The target is protein ORF5 from Chlamydia phage 1.

Target sequence: MHMFYYSIYDRKARSYGDLISFPSGEKEAAIRWFRDVVMDSDSKNILHRYPEDFDFCYIGYFDKDKGRFYPVDAGIVTIINAGEFFLDSEYRQEEV

Starting binder sequence: MNPEDLYQRGVQLTRAKNAGEEAKAERILADVAENVHQVEREDIEAVLEHAELVFSDAKGAPDAGTPAGLRVQDGLTRFIAILRSYLAAN

Predicted structure:
Amino acid sequence: MHMFYYSIYDRKARSYGDLISFPSGEKEAAIRWFRDVVMDSDSKNILHRYPEDFDFCYIGYFDKDKGRFYPVDAGIVTIINAGEFFLDSEYRQEEV
Amino acid sequence: MNPEDLYQRGVQLTRAKNAGEEAKAERILADVAENVHQVEREDIEAVLEHAELVFSDAKGAPDAGTPAGLRVQDGLTRFIAILRSYLAAN
Repeated sequence: MHMFYYSIYDRKARSYGDLISFPSGEKEAAIRWFRDVVMDSDSKNILHRYPEDFDFCYIGYFDKDKGRFYPVDAGIVTIINAGEFFLDSEYRQEEV
Repeated sequence: MNPEDLYQRGVQLTRAKNAGEEAKAERILADVAENVHQVEREDIEAVLEHAELVFSDAKGAPDAGTPAGLRVQDGLTRFIAILRSYLAAN
């Protein structure tokens, strides 16, 4: 069984949050989870208030049977910035 | 070939492409195509998902349009295609 690990990077604090994991085959679910967390309009939700400051990042995957972690070789992969969810729904002009 | 070897082939391919070592990259791709059948399906699927996540960054990176960036994207595209083709046929 393989687990895929993600973290939310705060550009202002220059730090990564706690690791978030999803089973193999769930990368679309991971992105949906991030969108849901960002789009919660609670006044205390900084991901909603300052979305351009936060990146959803992929770290690597863990083989639970072997106890072996396989990282991104060149560092951490940025999947999407939270600000993308606030663009006009037909266009992703900030993602180039 | 074991699952760690398959993962390492992806790493080695990316590094070779970045460095412009095209002959080495071709040998790595050939080795993967010849030997991926030795890896369990679940492990191939994990390496594929990892490569797809890495590929999404390579397309969007600031250096994506440079010669090195384009070579890395080509390598990842071909690596992903080998794994997808195997999984589809088996």

Nothing here is measured; every structure and every outcome is a computed prediction.

## Mutant 1

The reference, meaning the best design so far, is initially the starting binder. Its Glu4 touches target Arg68 and Tyr70, its Ala46 rests against target His2 and Tyr61, and its Gly60 has no steady partner. What does Glu4Gln+Ala46Trp+Gly60Trp do to binding?

Prediction: Binding becomes far weaker, and the changes are dropped. The binder cannot be placed reliably. Tryptophan may be too large for position 46, but no change is tested alone.

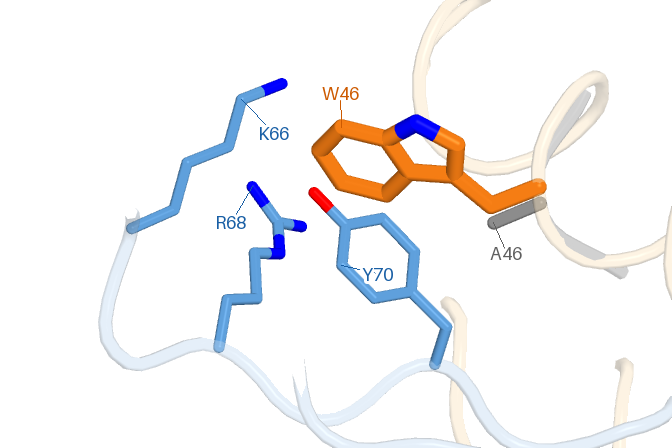
Ala46Trp near target Lys66, Arg68 and Tyr70, with the old binder overlaid on the new pose (old side chain gray, new orange, target blue). Dashes in these pictures mark polar contacts in a single prediction; some don't hold up in repeat predictions, and the text doesn't count them.

## Mutant 2

Binder Glu4 and Glu52 form salt bridges with target Arg68 and Lys27, respectively, while binder Glu42 touches target Met1 and His2. Which way does affinity move with Glu4Val+Glu42Leu+Glu52Tyr?

Prediction: Sharply downward, so the reference stays. No dependable binding arrangement emerges, perhaps because two charge pairs are removed at once.

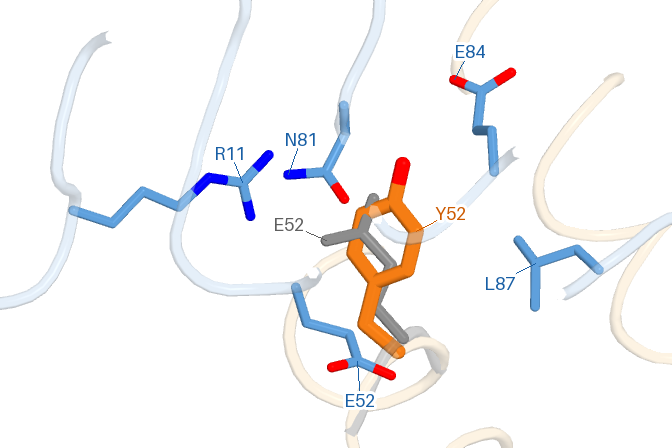
Glu52Tyr with target Arg11, Glu52, Asn81, Glu84 and Leu87, the old binder overlaid on the new pose.

## Mutant 3

Binder Glu49 lies against target Phe4 and Ser24 and hydrogen-bonds to the target's Gly25 backbone. Is the Glu49Gln version a better binder than the reference?

Prediction: No, they are on par, and Glu49 stays. Glutamine keeps the backbone bond and the Phe4 contact, suggesting that the charge is dispensable here.

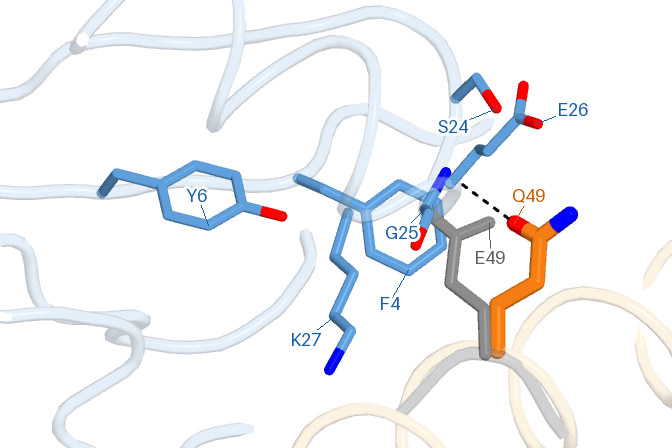
Glu49Gln beside target Phe4, Ser24, Gly25 and Lys27.

## Mutant 4

Binder Glu42 bonds to the target's Met1 backbone, touches its His2 and sits near its like-charged Asp65. What consequence does Glu42Asp have for binding?

Prediction: Essentially none, so the reference holds. The shorter acid hydrogen-bonds to target His2 instead, apparently an even trade.

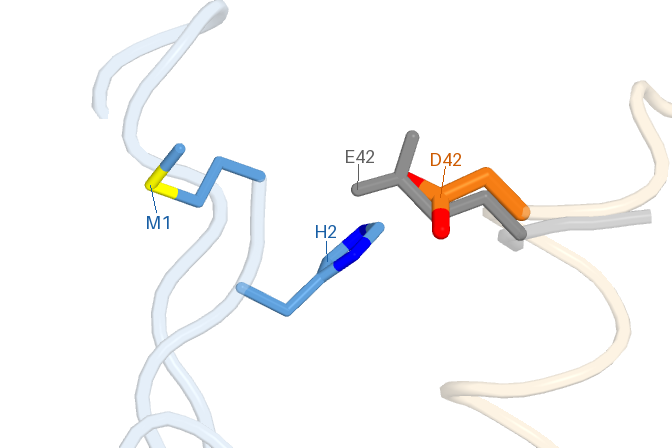
Glu42Asp beside target Met1 and His2.

## Mutant 5

Binder Gln12, in helix 1, and His37, in helix 2, make no steady target contact. Where does Gln12Glu+His37Asp take the affinity?

Prediction: It stays about level, and neither change is kept. Neither new acid engages the target, which probably explains the indifference.

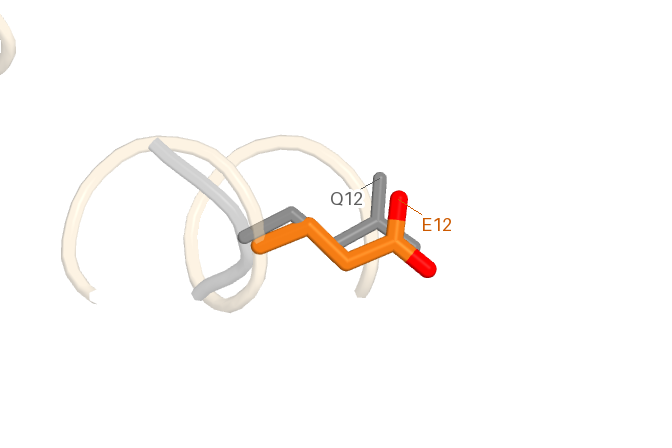
Gln12Glu, with no target residue near enough to draw.

## Mutant 6

Binder Pro3, early in helix 1, only grazes target Lys66. Does the Pro3Glu version bind better than the reference?

Prediction: Yes, it is the better binder and becomes the reference. Glu3 hydrogen-bonds to target His2, Tyr61 and Tyr70, and both it and binder Asp43 gain salt bridges with target Lys66. This network, which proline's ring cannot supply, seems to outweigh any repulsion from nearby target Asp63.

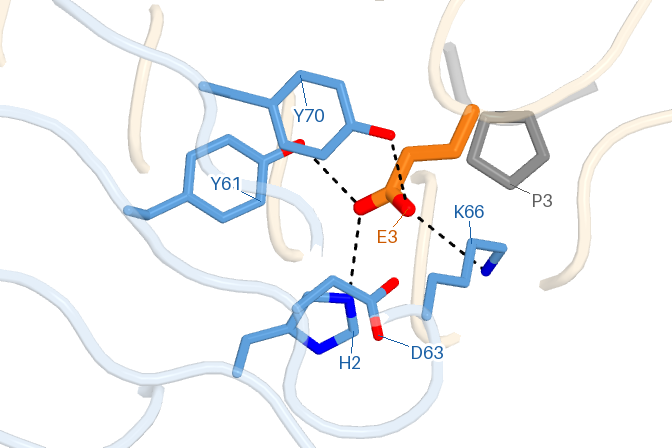
Pro3Glu among target His2, Tyr61, Asp63, Lys66 and Tyr70.

## Mutant 7

Binder Glu4 pairs with target Arg68 and leans on target Tyr70; binder Phe55 and Gly60 lack steady target partners. How does Glu4Asp+Phe55Leu+Gly60Asn affect binding?

Prediction: Binding is about unchanged, and the reference stays. Asp4 keeps both partners, so a shorter acid appears sufficient. Leu55 and Asn60 make no lasting target contact.

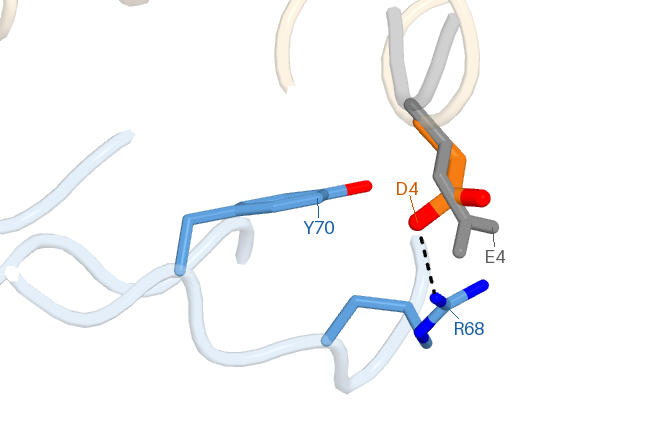
Glu4Asp beside target Arg68 and Tyr70.

## Mutant 8

Binder Asp57 rests on target Val77, while binder Glu4 meets target Arg68 and Tyr70 and binder Gly60 is unengaged. In which direction does Glu4Asp+Asp57Gly+Gly60Asn move affinity?

Prediction: Upward, and all three changes enter the reference. Asp4 keeps its salt bridge, Gly57 hardly reaches the target, and Asn60 hydrogen-bonds to the backbone of target Ile79. Binder Leu53 and Val54 gain contacts with target Tyr6 and Val72, respectively. Since mutant 7 shares the other two changes, removing Asp57 may be what lets helix 3 settle against the target's strands.

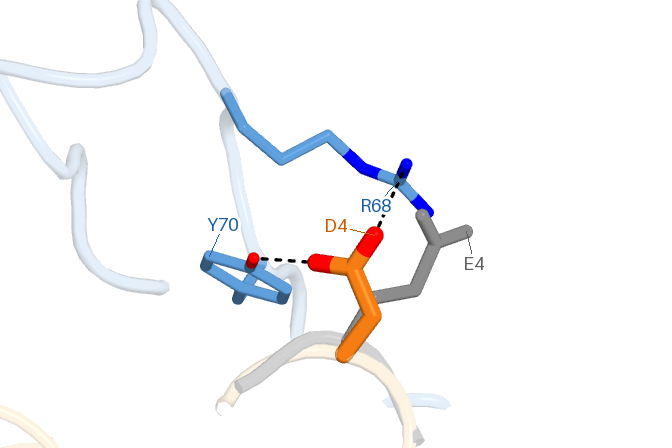
Glu4Asp with target Arg68 and Tyr70.

## Mutant 9

Binder Ser56 just brushes target Thr78 and Ile79. Is the Ser56Glu version a better binder?

Prediction: No, the two are comparable, so the reference remains. Glutamate only skims the same residues and probably adds little grip.

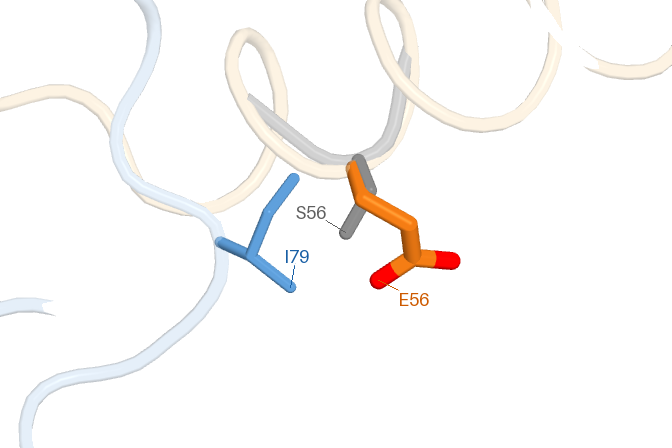
Ser56Glu beside target Ile79.

## Mutant 10

Binder Glu42 now rests on target His2, and binder Ser56 still brushes target Thr78 and Ile79. What does Glu42Asp+Ser56Glu do to binding?

Prediction: Binding becomes slightly stronger, and both changes are carried forward. Asp42 scarcely meets target His2, while binder Glu56 settles against target Ile79. That packing may help, but each change was neutral alone, so neither earns the credit.

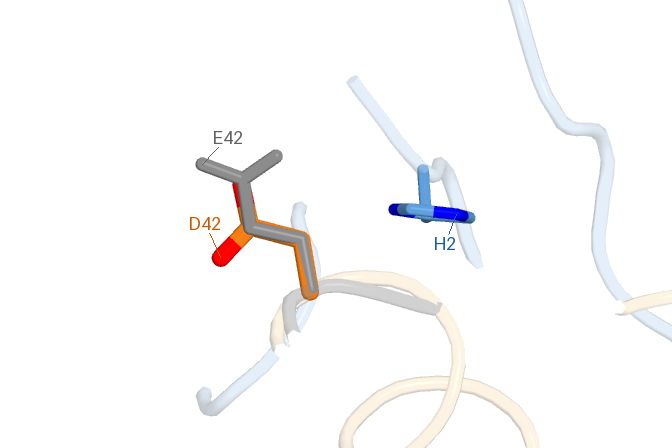
Glu42Asp beside target His2.

## Mutant 11

Binder Glu49 touches target Phe4 and hydrogen-bonds to the target's Ser24 and its Gly25 and Lys27 backbone. Which way does affinity go with Glu49Met?

Prediction: It stays put, and Glu49 remains. Methionine lies against the same four residues without hydrogen bonds, so nonpolar packing may compensate for their loss.

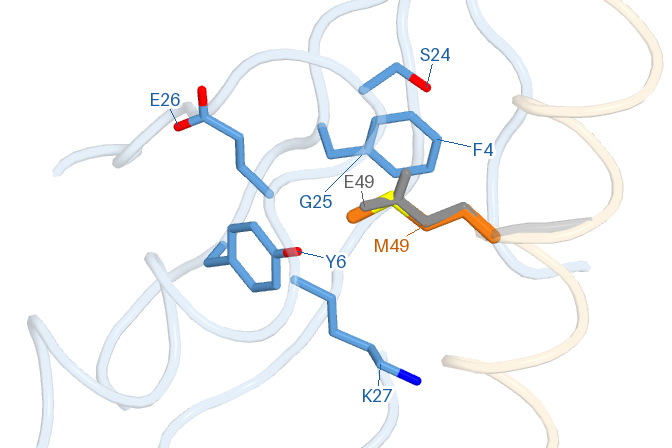
Glu49Met beside target Phe4, Ser24, Gly25 and Lys27.

## Mutant 12

Binder Asp43 bonds to target His2 and Lys66, binder Ala46 touches target His2 and Tyr61, and binder Glu49 holds the target's Ser24 loop. Does Asp43Ser+Ala46Leu+Glu49Met make a better binder?

Prediction: No, a poorer one, which is set aside. Ser43 keeps only a hydrogen bond to Lys66, Leu46 also reaches target Phe4 and Asp63, and binder Glu3 loses its bond to His2. Because Glu49Met alone is neutral, the lost charge at 43 or crowding at 46 is the likelier cause.

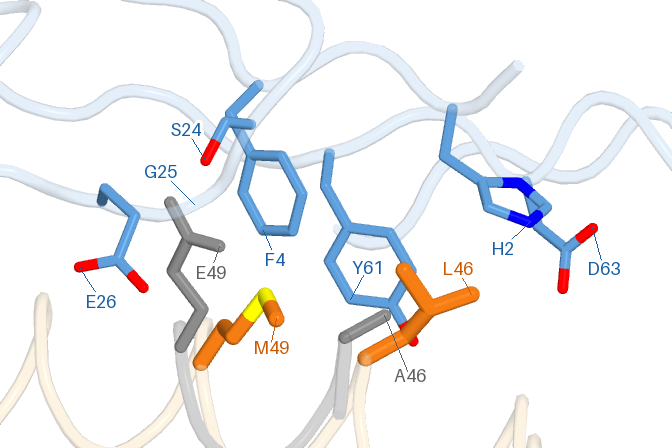
Glu49Met and Ala46Leu near target His2, Phe4, Gly25, Tyr61 and Asp63.

## Mutant 13

Binder Val54 sits against target Val72; binder Lys24 and Ala81 have no steady target contact. What consequence does Lys24Glu+Val54Leu+Ala81Ser have for binding?

Prediction: Binding becomes far weaker, and the reference stands. Leu54 still meets Val72 and the other two remain unengaged, though binder Arg15 loses its salt bridge with target Asp73. Contacts at the changed positions do not explain so large a drop.

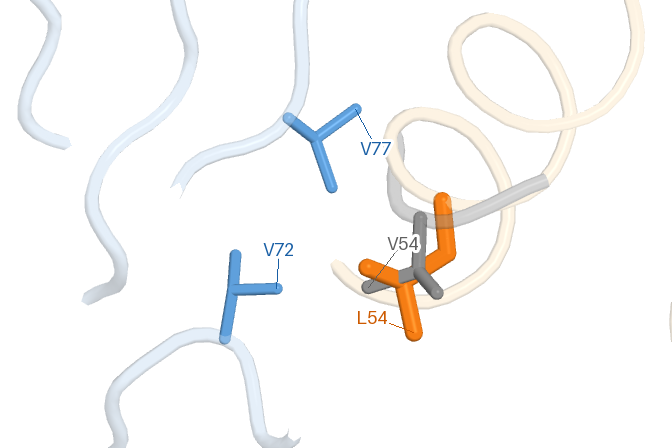
Val54Leu beside target Val72 and Val77.

## Mutant 14

Binder Glu3 and Asp43 share target His2 and Lys66, while binder Tyr7 lies on target Tyr70 and bonds to the target's Pro71 backbone. Where does Glu3Thr+Tyr7Met+Asp43Leu send the affinity?

Prediction: Downward, so nothing is kept. Thr3 touches only Tyr70, Met7 loses the backbone bond, and Leu43 hardly reaches the target. Packing probably cannot replace the missing salt bridges and hydrogen bonds.

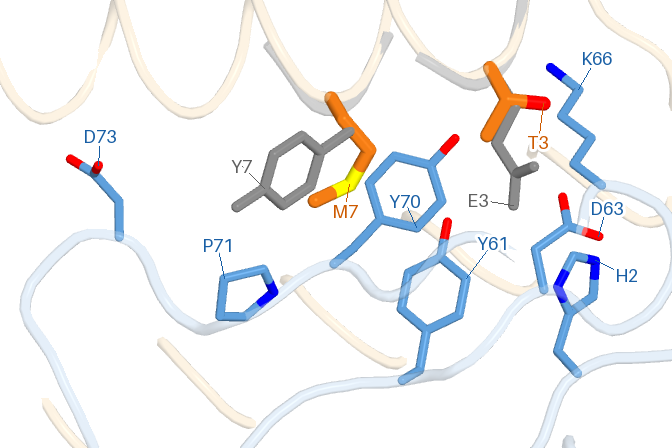
Glu3Thr and Tyr7Met near target His2, Tyr61, Lys66, Tyr70 and Pro71.

## Mutant 15

Binder Leu53 nestles among target Phe4, Tyr6, Lys27, Tyr58 and Ile79. Does the Leu53Asn version bind better than the reference?

Prediction: No, they are on par, and Leu53 stays. Asparagine still touches Tyr58 and Ile79 and adds a hydrogen bond to Tyr6, which may offset the reduced packing.

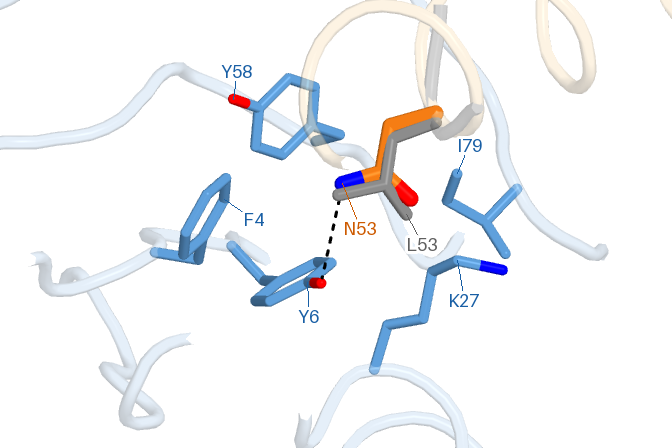
Leu53Asn among target Phe4, Tyr6, Lys27, Tyr58 and Ile79.

## Mutant 16

Binder Asp43 bonds to target His2 and Lys66, and binder Val54 touches target Val72. How does Asp43Tyr+Val54Met affect binding?

Prediction: Binding becomes weaker, and both changes are dropped. Tyr43 merely leans on His2, while Met54 extends to target Val77. The lost salt bridge or the extra bulk at 54 could be responsible.

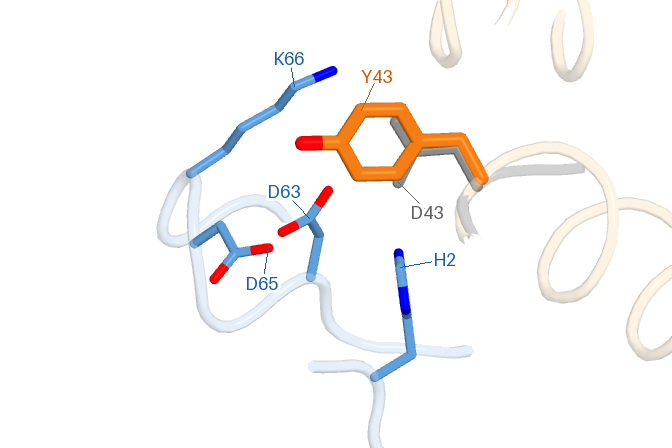
Asp43Tyr near target His2, Asp63, Asp65 and Lys66.

## Mutant 17

Binder Leu53 covers the patch around target Tyr6 and Tyr58, and binder Asn60 bonds to the target's Ile79 backbone. Which way does Leu53Gly+Asn60Met move affinity?

Prediction: Downward, leaving the reference in place. Both new residues make only glancing contact. Glycine offers no side chain to pack or bond, and methionine lacks asparagine's amide; either loss may matter.

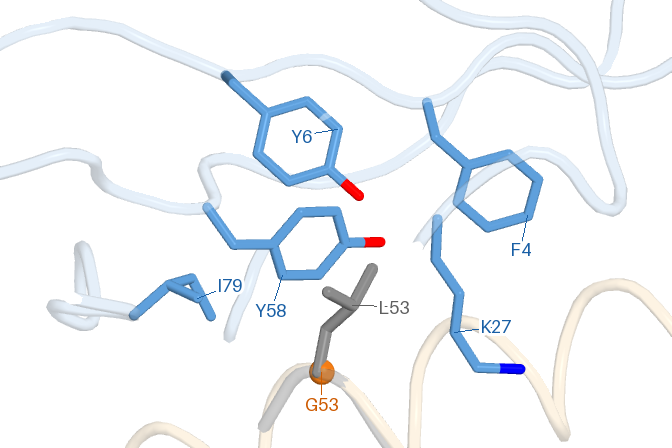
Leu53Gly among target Phe4, Tyr6, Lys27, Tyr58 and Ile79.

## Mutant 18

Binder Glu3 bonds to target His2, Tyr61, Lys66 and Tyr70; binder Tyr7 and Glu49 bond to the target's backbone. Is Glu3Trp+Tyr7Leu+Glu49Leu a better binder than the reference?

Prediction: No, it is poorer and is not kept. Trp3 lies against target Lys66, Arg68 and Tyr70, and both leucines retain some packing. All three positions lose their polar bonds, a plausible source of the decline.

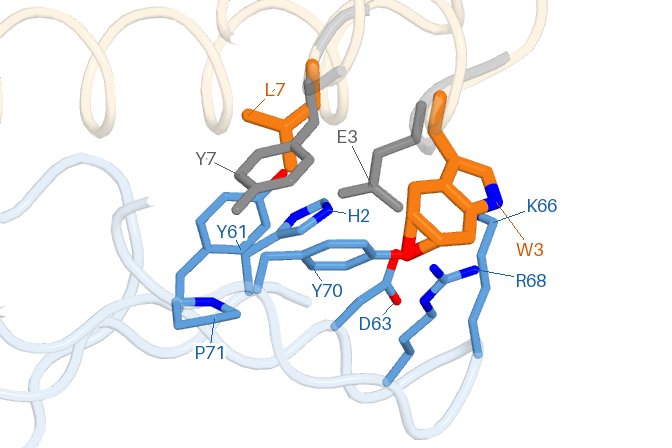
Glu3Trp and Tyr7Leu near target His2, Tyr61, Lys66, Arg68, Tyr70 and Pro71.

## Mutant 19

Binder His50 hydrogen-bonds to target Tyr58 and touches target Tyr61 and Val72; binder Glu49 and Leu53 both meet target Phe4 and Lys27. What does Glu49Met+His50Leu+Leu53Trp do to binding?

Prediction: Binding becomes far weaker, and the reference holds. No trustworthy placement of the binder emerges. Since Glu49Met alone is tolerated, losing His50 or overfilling position 53 is the more likely cause.

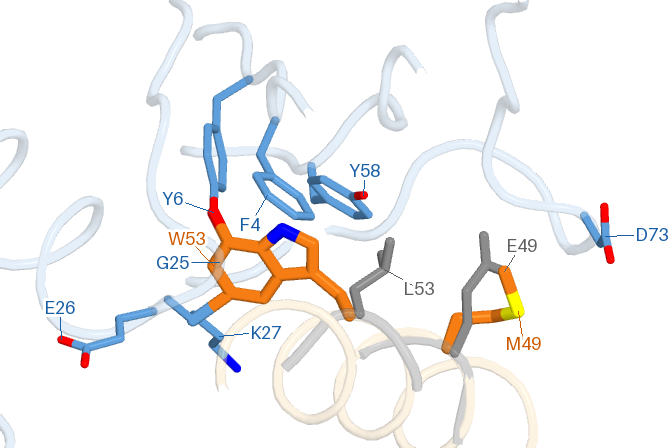
Leu53Trp and Glu49Met near target Phe4, Tyr6, Lys27 and Tyr58, the old binder overlaid on the new pose.

## What the predictions favor

The best design is mutant 10, which differs from the start by Pro3Glu+Glu4Asp+Glu42Asp+Ser56Glu+Asp57Gly+Gly60Asn. It is predicted to bind far better than the start, through a confidently modelled interface.

Final binder sequence: MNEDDLYQRGVQLTRAKNAGEEAKAERILADVAENVHQVERDDIEAVLEHAELVFEGAKNAPDAGTPAGLRVQDGLTRFIAILRSYLAAN

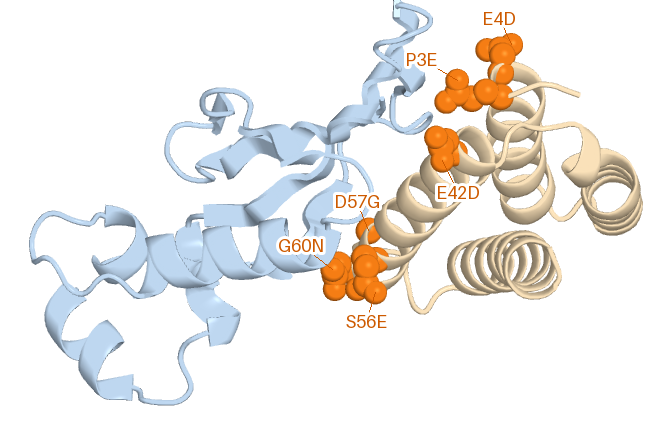
The final complex, with the target pale blue, the binder pale orange and side chains that differ from the start as orange spheres.

On binder helix 1, the predictions favor glutamate at position 3, the only change that helps by itself, facing target His2, Tyr61, Lys66 and Tyr70. Either acid at 4 suits target Arg68. The best design also keeps Tyr7 and Arg15, facing target Pro71 and Asp73, though neither is tested alone.

On binder helix 3, they favor Asp43 for target His2 and Lys66, a small residue at 46, His50 against target Tyr58, and valine at 54, although this evidence comes from combined changes. Position 49 accepts glutamate, glutamine or methionine, and 53 accepts a medium-sized leucine or asparagine. Gly57 together with Asn60 suits the target strand around Ile79.

The combinations to avoid are those that strip the acids facing target Lys66 and Arg68, add bulk at binder positions 46, 53 or 54, or remove the side chain at 53 along with the amide at 60.